# Nanobody mutations against a Pseudomonas DUF3969 family protein

The site on this target, a DUF3969 family protein from Pseudomonas, poses a problem of mixed chemistry. Its helices display leucine, valine and alanine among acidic and basic side chains, so a binder has to cover nonpolar surface while leaving the nearby charges either paired or in water. Every statement about binding here rests on computed structures and outcomes, with no experimental measurement behind it.

Target sequence: RVVKINLSPFLTLSNNRVTDGGWEMRLCYGIEASQAEGFLSIFVLGVLWSLKKGFINIEDAEGFIFKPATSKVVRDEFGFEELALLIDAGCELEDVKSLVFDKLDENIDTLIERVSHIVSAKTDGRGLIDKNIFLVNDGGE

Starting nanobody (VHH) sequence: QLQLVESGGGLVQAGGSMRLSCAASRNVELYFVGWHRQAPGKQRELVAKILLSVAEYADSVKGRFTISRDNTKNTVYLQMNSLKVEDTAVYYCAAKAPRGEDAYWGQGTQVTVSS

Co-folded model of the target and the binder:
Amino acid sequence: RVVKINLSPFLTLSNNRVTDGGWEMRLCYGIEASQAEGFLSIFVLGVLWSLKKGFINIEDAEGFIFKPATSKVVRDEFGFEELALLIDAGCELEDVKSLVFDKLDENIDTLIERVSHIVSAKTDGRGLIDKNIFLVNDGGE
Amino acid sequence: QLQLVESGGGLVQAGGSMRLSCAASRNVELYFVGWHRQAPGKQRELVAKILLSVAEYADSVKGRFTISRDNTKNTVYLQMNSLKVEDTAVYYCAAKAPRGEDAYWGQGTQVTVSS
């Protein structure tokens, strides 16, 4: 037996990148650029309805989408000006809750209505994506 | 391009009331929209601003001024009550996207409060 090079190809492969798995793995959704605004708008709408129904709180919604860094990417890298504006306005919902709580539900509805118009304008109801759903490591592009 | 047009300024006696209007050329519901004023010899200062339902006021006008909006008319209002001579200024409407670099300004409207 010439090759005791079973000096652990599995160890070598597993040792090229030491991961605990969870926090370094990212779910990716491959979408044609022409459908990206519609897809992101549907995601935002889902977050807003989850917030409206009380399935998540504002901190969760901020974790999903309503961050200035997210709106910056949406505006600067993709050019989705209206969606970025909506994401920016959504970043103010914590102030609505803390300062004018009785208006929170109404303001969530405002955002839902506005993003629903973007969804309607930017999707056409055909199978939106020839999807690729995949996992990546950090640096695994 | 966003255009803002102020109206409603004029002369009023101290203790009186006045409402300023700022008509926007398109929907500004997701913008910070606010009023600034500049008295003779002073720096322009924020008076009030609103985004969604959250309003903020300068301390000097708190309790006397109310900012509001009518999104069906793309219009923001400043209701000014219990006016004082010190409120005399040119009042400017301004709109700015929360993370945008540029603000849009109206032409200004003069408010004069006589004693």

Numbering runs sequentially along each chain and follows no antibody scheme. A script chooses the mutations, all in the binder, and each variant is built on and compared with the incumbent, the best design so far.

Variant 1. L30F enlarges a CDR1 leucine that rests against the target's Leu85, Leu86, Ala89 and Arg114. The mutation is predicted to weaken binding, and the leucine stays. The phenylalanine keeps those partners and also reaches target Thr110 and Leu111. The wider contact does not explain the loss, though a flat, rigid ring may fit this patch less well than a branched chain.

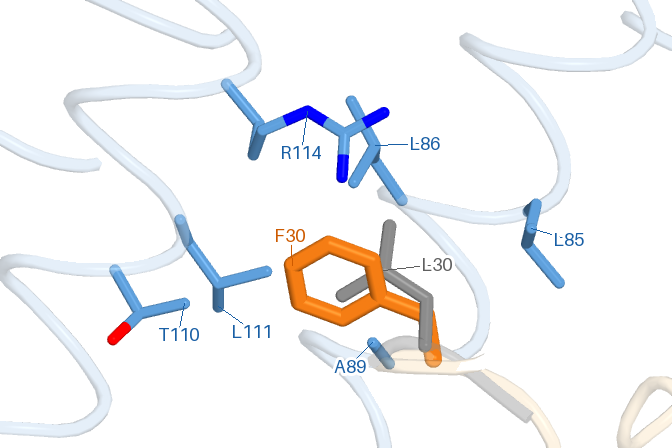
L30F beside target Leu85, Leu86, Ala89 and Arg114, with the old side chain gray, the new one orange and target residues blue. Here and below, any dashes link polar atoms that lie close in one sampled model; only those that persist from model to model count as bonds in the text.

Variant 2. P98A replaces a CDR3 proline lying against target Asp88. The modelled interaction gets stronger, and this variant becomes the incumbent. The alanine only grazes Asp88, but the neighbouring binder Arg99 gains a backbone hydrogen bond to it. Removing the proline ring probably frees the loop to take up that geometry.

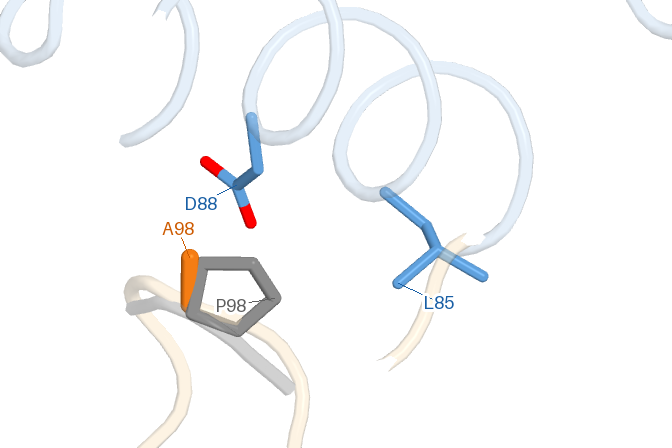
P98A with target Leu85 and Asp88.

Variant 3. G100F puts an aromatic ring on a CDR3 glycine that just brushes target Arg75. This is predicted to be deleterious and is dropped. The ring meets target Pro68 and binder Leu51 reaches target Ala89, but binder Arg99 loses its backbone hydrogen bond to target Asp88. Accommodating the ring may shift the loop at that bond's expense.

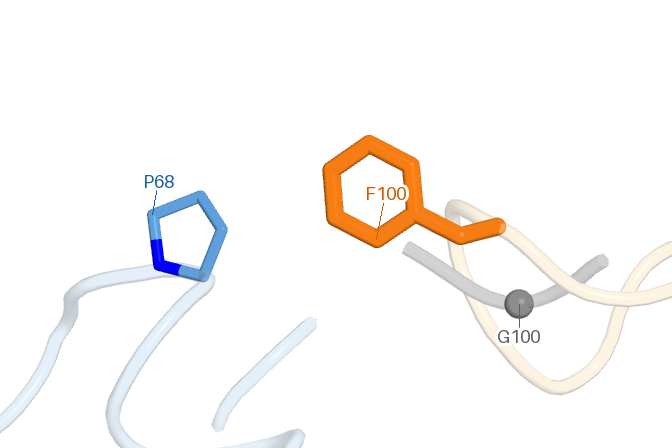
G100F near target Pro68, with the old binder laid onto the new pose.

Variant 4. E29Y exchanges a CDR1 glutamate, in contact with target Thr110, for tyrosine. It is predicted to impair binding severely, so the glutamate remains. The variant cannot be placed reliably on the target, leaving no contacts to interpret. An acid may simply suit the surroundings of target Arg114, with which this glutamate forms a salt bridge in the starting design.

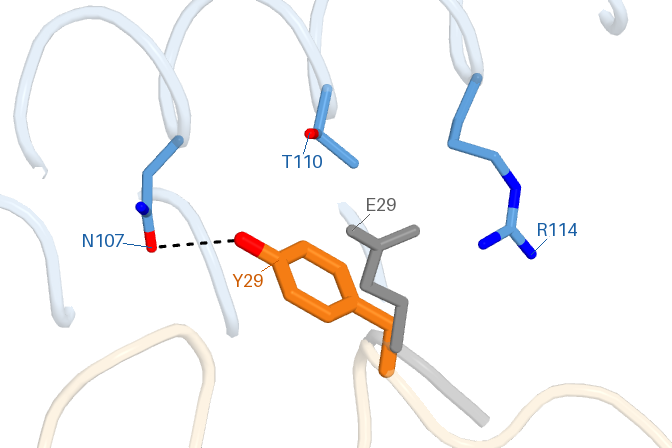
E29Y with target Asn107, Thr110 and Arg114.

Variant 5. A97S adds a hydroxyl to a CDR3 alanine at the fringe of target Arg75, Leu85 and Asp88. The change is predicted to improve binding and is carried forward. The serine itself only skims Leu85, while binder Arg99 trades its backbone hydrogen bond for a salt bridge with Asp88. Target Ala89 now meets binder Leu51 instead of Leu30, and binder Asn27 leans on target Arg114 without its hydrogen bond. The benefit therefore looks indirect, perhaps a small reseating of the loops.

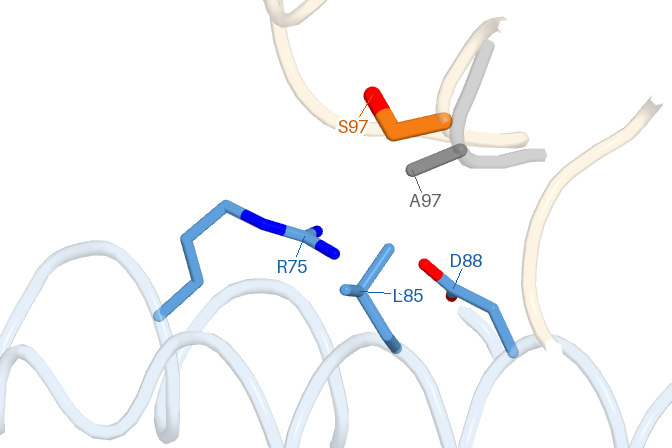
A97S with target Arg75, Leu85 and Asp88.

Variant 6. Y31D places an acid where a CDR1 tyrosine covers target Leu85. The modelled interaction gets much weaker, and the incumbent stands. The aspartate still touches Leu85, but among several shifts elsewhere, binder Arg99 loses its salt bridge to target Asp88. A carboxylate is costly to strip of water and is probably a poor cover for a leucine.

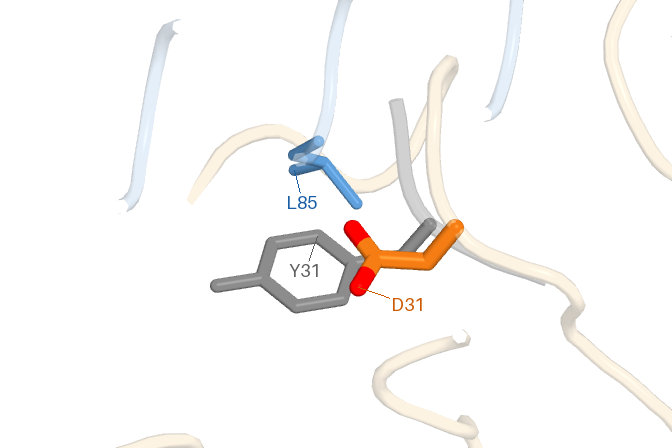
Y31D against target Leu85.

Variant 7. D102A removes a CDR3 carboxylate that sits near another negative charge, target Glu81. The mutation is predicted to be neutral and is not kept. The alanine has no lasting contact with the target. Since relieving the apparent repulsion gains nothing, water may already screen these charges.

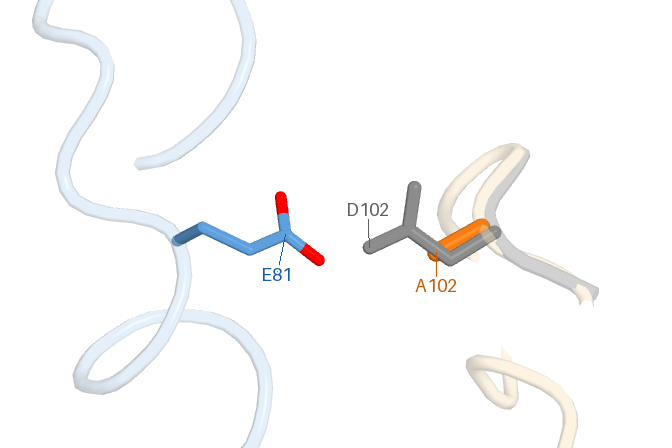
D102A near target Glu81.

Variant 8. R99L takes away the CDR3 arginine that lies on target Pro68 and Asp88 and pairs with the latter's charge. It is predicted to weaken binding greatly, and the arginine is retained. Leucine touches both residues and adds target Cys91, but cannot form a salt bridge. Nonpolar contact seems a poor substitute for a positive charge on this acidic stretch.

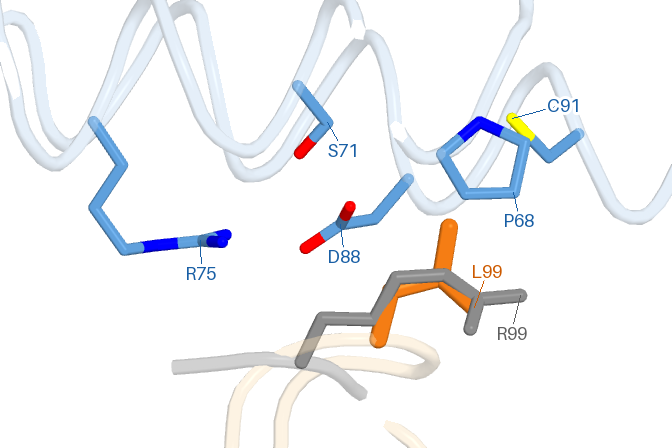
R99L with target Pro68, Asp88 and Cys91.

Variant 9. L30N+S53R+G100A alters all three binder loops. Leu30 contacts target Leu85, Leu86 and Arg114; Ser53 touches target Lys103 and hydrogen-bonds to target Asn107; Gly100 lies at the edge of target Arg75. The combination is predicted to be strongly deleterious and is discarded. No dependable pose emerges. A polar amide among leucines and an arginine beside a lysine are both plausible causes, but their effects cannot be separated.

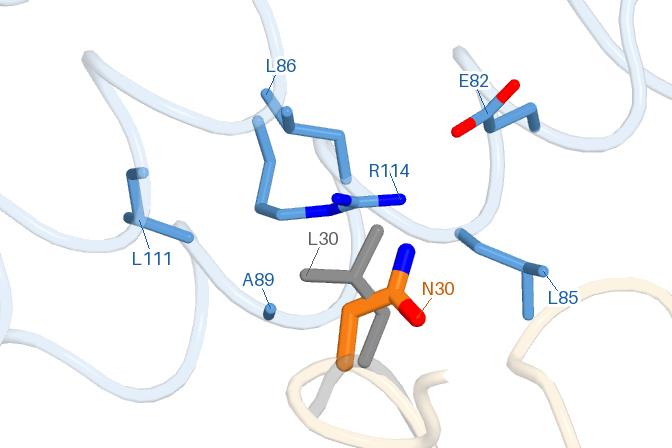
L30N near target Leu85, Leu86 and Arg114, with the variant laid onto the earlier design's pose.

Variant 10. L52F+V54A+R99L changes binder Leu52, which sits on target Val96 and Asn107, and its CDR2 neighbour Val54, on target Asp95 and Val96. It also removes the arginine paired with target Asp88. The modelled interaction gets far weaker, and none of these mutations is kept. The binder's placement is uncertain. Because R99L alone already carries a large predicted penalty, the result says little about either CDR2 change.

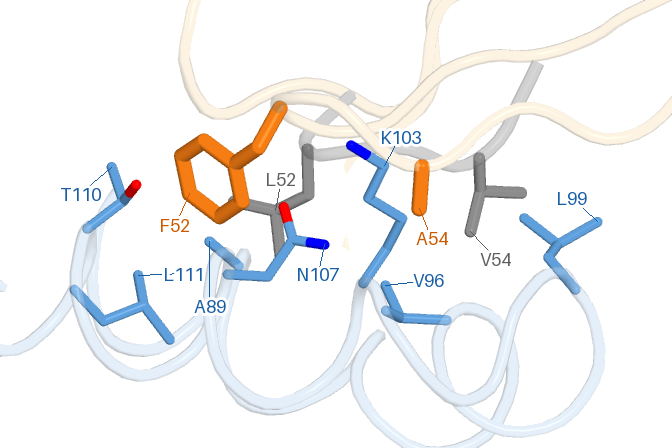
L52F+V54A with target Val96, Leu99, Lys103 and Asn107.

Variant 11. A98N introduces an amide at the CDR3 alanine, which in the incumbent rests on target Asp88. This is predicted to impair binding, so alanine stays. The asparagine contacts target Arg75 instead, binder Arg99 loses its salt bridge, and binder Glu56 approaches the like-charged target Glu92. With proline also less favored here, a small, unconstraining residue probably lets the loop sit best.

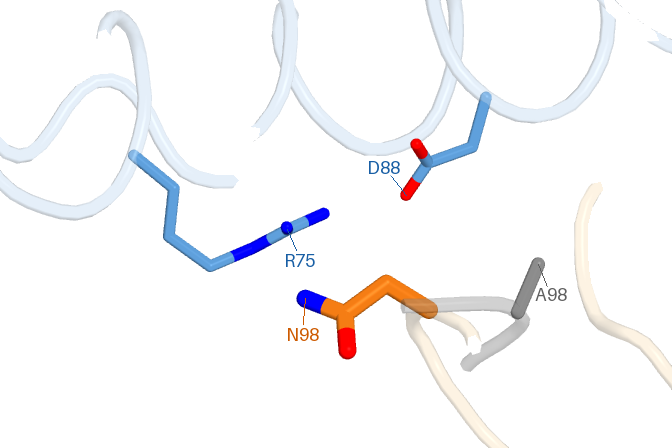
A98N with target Arg75 and Asp88.

Variant 12. L30A trims the CDR1 leucine that contacts target Leu85, Leu86 and Arg114. The mutation is predicted to weaken binding sharply and is rejected. The model finds no convincing arrangement for the complex. A methyl group probably leaves the hydrophobic patch underfilled, and the milder loss with phenylalanine suggests that leucine is close to the preferred size and shape.

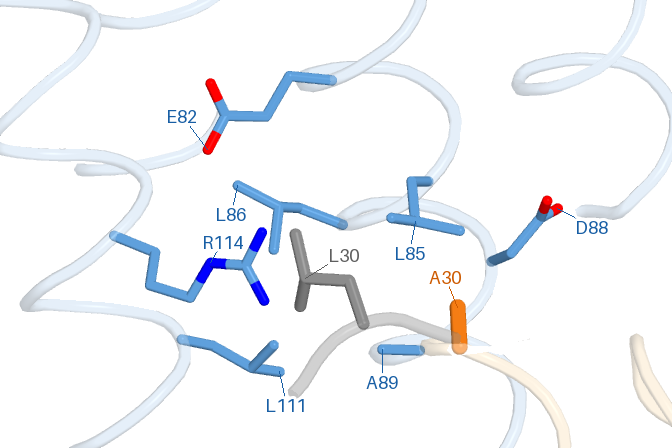
L30A with target Leu85, Leu86, Ala89 and Arg114.

Variant 13. S97R puts a long, basic side chain in place of the CDR3 serine that lightly touches target Leu85. The modelled interaction becomes much weaker, and the serine remains. The arginine lies on Leu85 and forms a salt bridge with target Glu81, but it also comes close to target Arg75. Repulsion and added bulk probably outweigh the new ion pair.

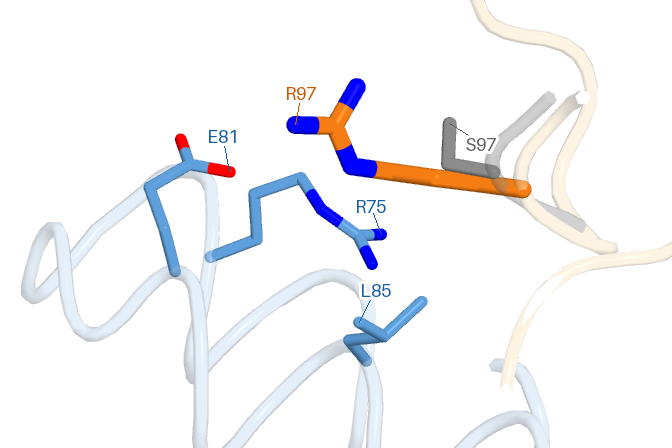
S97R with target Arg75, Glu81 and Leu85.

Variant 14. L52H swaps the CDR2 leucine on target Val96 and Asn107 for histidine. It is predicted to be highly deleterious, leaving the incumbent unchanged. The pose is too uncertain to yield contacts. A polar imidazole presumably matches the valine's hydrocarbon surface less well than leucine does.

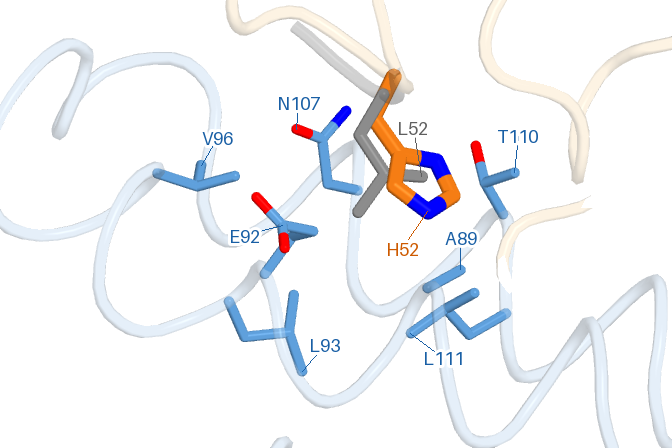
L52H near target Leu93, Val96 and Asn107, with the variant laid onto the earlier design's pose.

Variant 15. L51F enlarges the CDR2 leucine that lies against target Ala89 and Glu92. This is predicted to impair binding greatly and is not adopted. The ring keeps both partners, but binder Leu52 leaves target Val96 for Thr110 and Leu111, and binder Asn27 and Leu30 no longer rest on target Arg114. The extra bulk appears to push neighbouring side chains out of place.

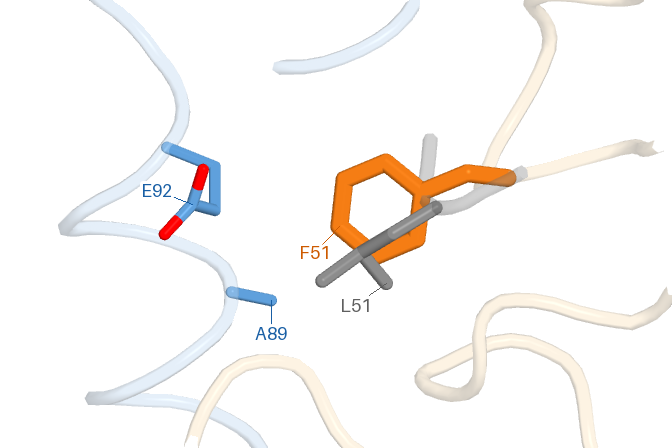
L51F against target Ala89 and Glu92.

Variant 16. F32L+R99K+G100Q combines changes in CDR1 and CDR3. Binder Phe32 and Gly100 hardly reach target Glu92 and Arg75, respectively, while binder Arg99 lies on target Pro68 and forms a salt bridge with target Asp88. The set is predicted to strengthen binding and becomes the incumbent. The lysine still touches Pro68 and Asp88 but pairs with Glu92, the glutamine settles against Arg75, and the leucine has no consistent partner. Binder Asn27 also regains its hydrogen bond to target Arg114. Keeping the positive charge while extending CDR3 contact may explain the gain, though no single mutation can be credited.

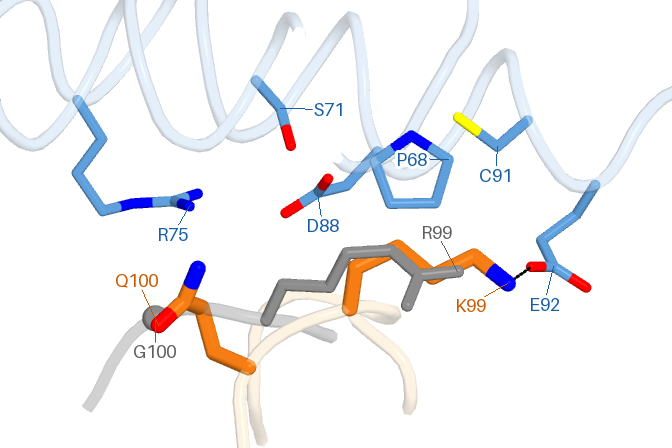
R99K+G100Q with target Pro68, Arg75, Asp88 and Glu92.

Variant 17. L52V shortens the CDR2 leucine that meets target Val96 and Asn107. The modelled interaction gets far weaker, so the leucine is kept. No trustworthy pose is obtained. Valine is nonpolar yet fares badly, as histidine does, which suggests that this position needs leucine's reach and shape as well as its hydrophobicity.

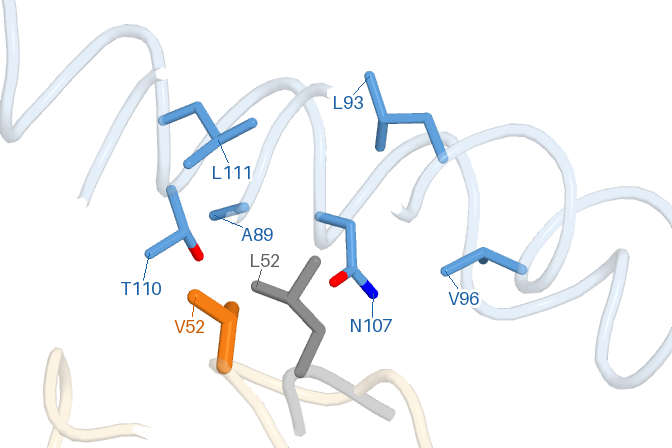
L52V with target Leu93, Val96 and Asn107.

The best design overall is variant 16, which carries F32L+A97S+P98A+R99K+G100Q relative to the start. Its modelled interaction is far stronger than the starting design's, and its interface is predicted with confidence.

Final sequence: QLQLVESGGGLVQAGGSMRLSCAASRNVELYLVGWHRQAPGKQRELVAKILLSVAEYADSVKGRFTISRDNTKNTVYLQMNSLKVEDTAVYYCAAKSAKQEDAYWGQGTQVTVSS

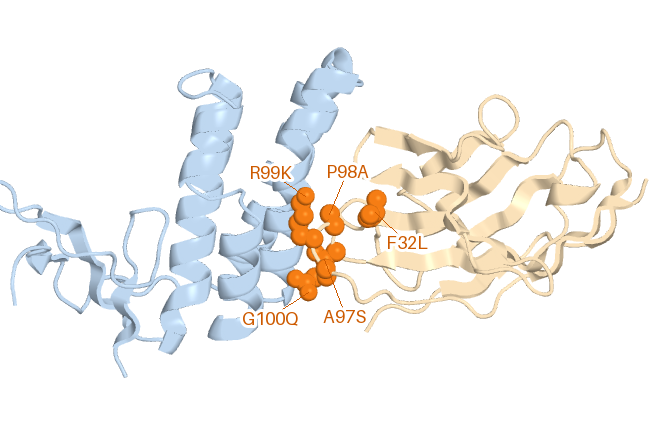
The whole final complex, with the target pale blue, the binder pale orange and side chains that differ from the start as orange spheres.

Against this target, the predictions favor closely fitted nonpolar side chains in CDR1 and CDR2. Binder Leu30 covers target Leu85, Leu86 and Ala89, with binder Tyr31 sharing Leu85, while binder Leu51 and Leu52 lie on target Glu92 and Val96, respectively. Leucine outperforms every replacement tried at binder positions 30, 51 and 52. Polar residues border this core: in the final model, binder Asn27, Glu29 and Ser53 hydrogen-bond to target Arg114, Thr110 and Asn107, in that order, although only Glu29 is tested alone.

In CDR3, the predictions favor small residues followed by a positive charge. Binder Ser97 ends up hydrogen-bonded to target Arg75 and Asp88, binder Ala98 fits against target Asp88 and Glu92, and a basic side chain at binder position 99 pairs with one of those acids. Lysine there and glutamine at position 100 are supported only as part of a combination. The changes to avoid are resizing the core leucines or making them polar, replacing binder Glu29 with tyrosine, setting an acid against target Leu85, crowding binder positions 97 and 98, placing phenylalanine at 100 and removing the charge at 99.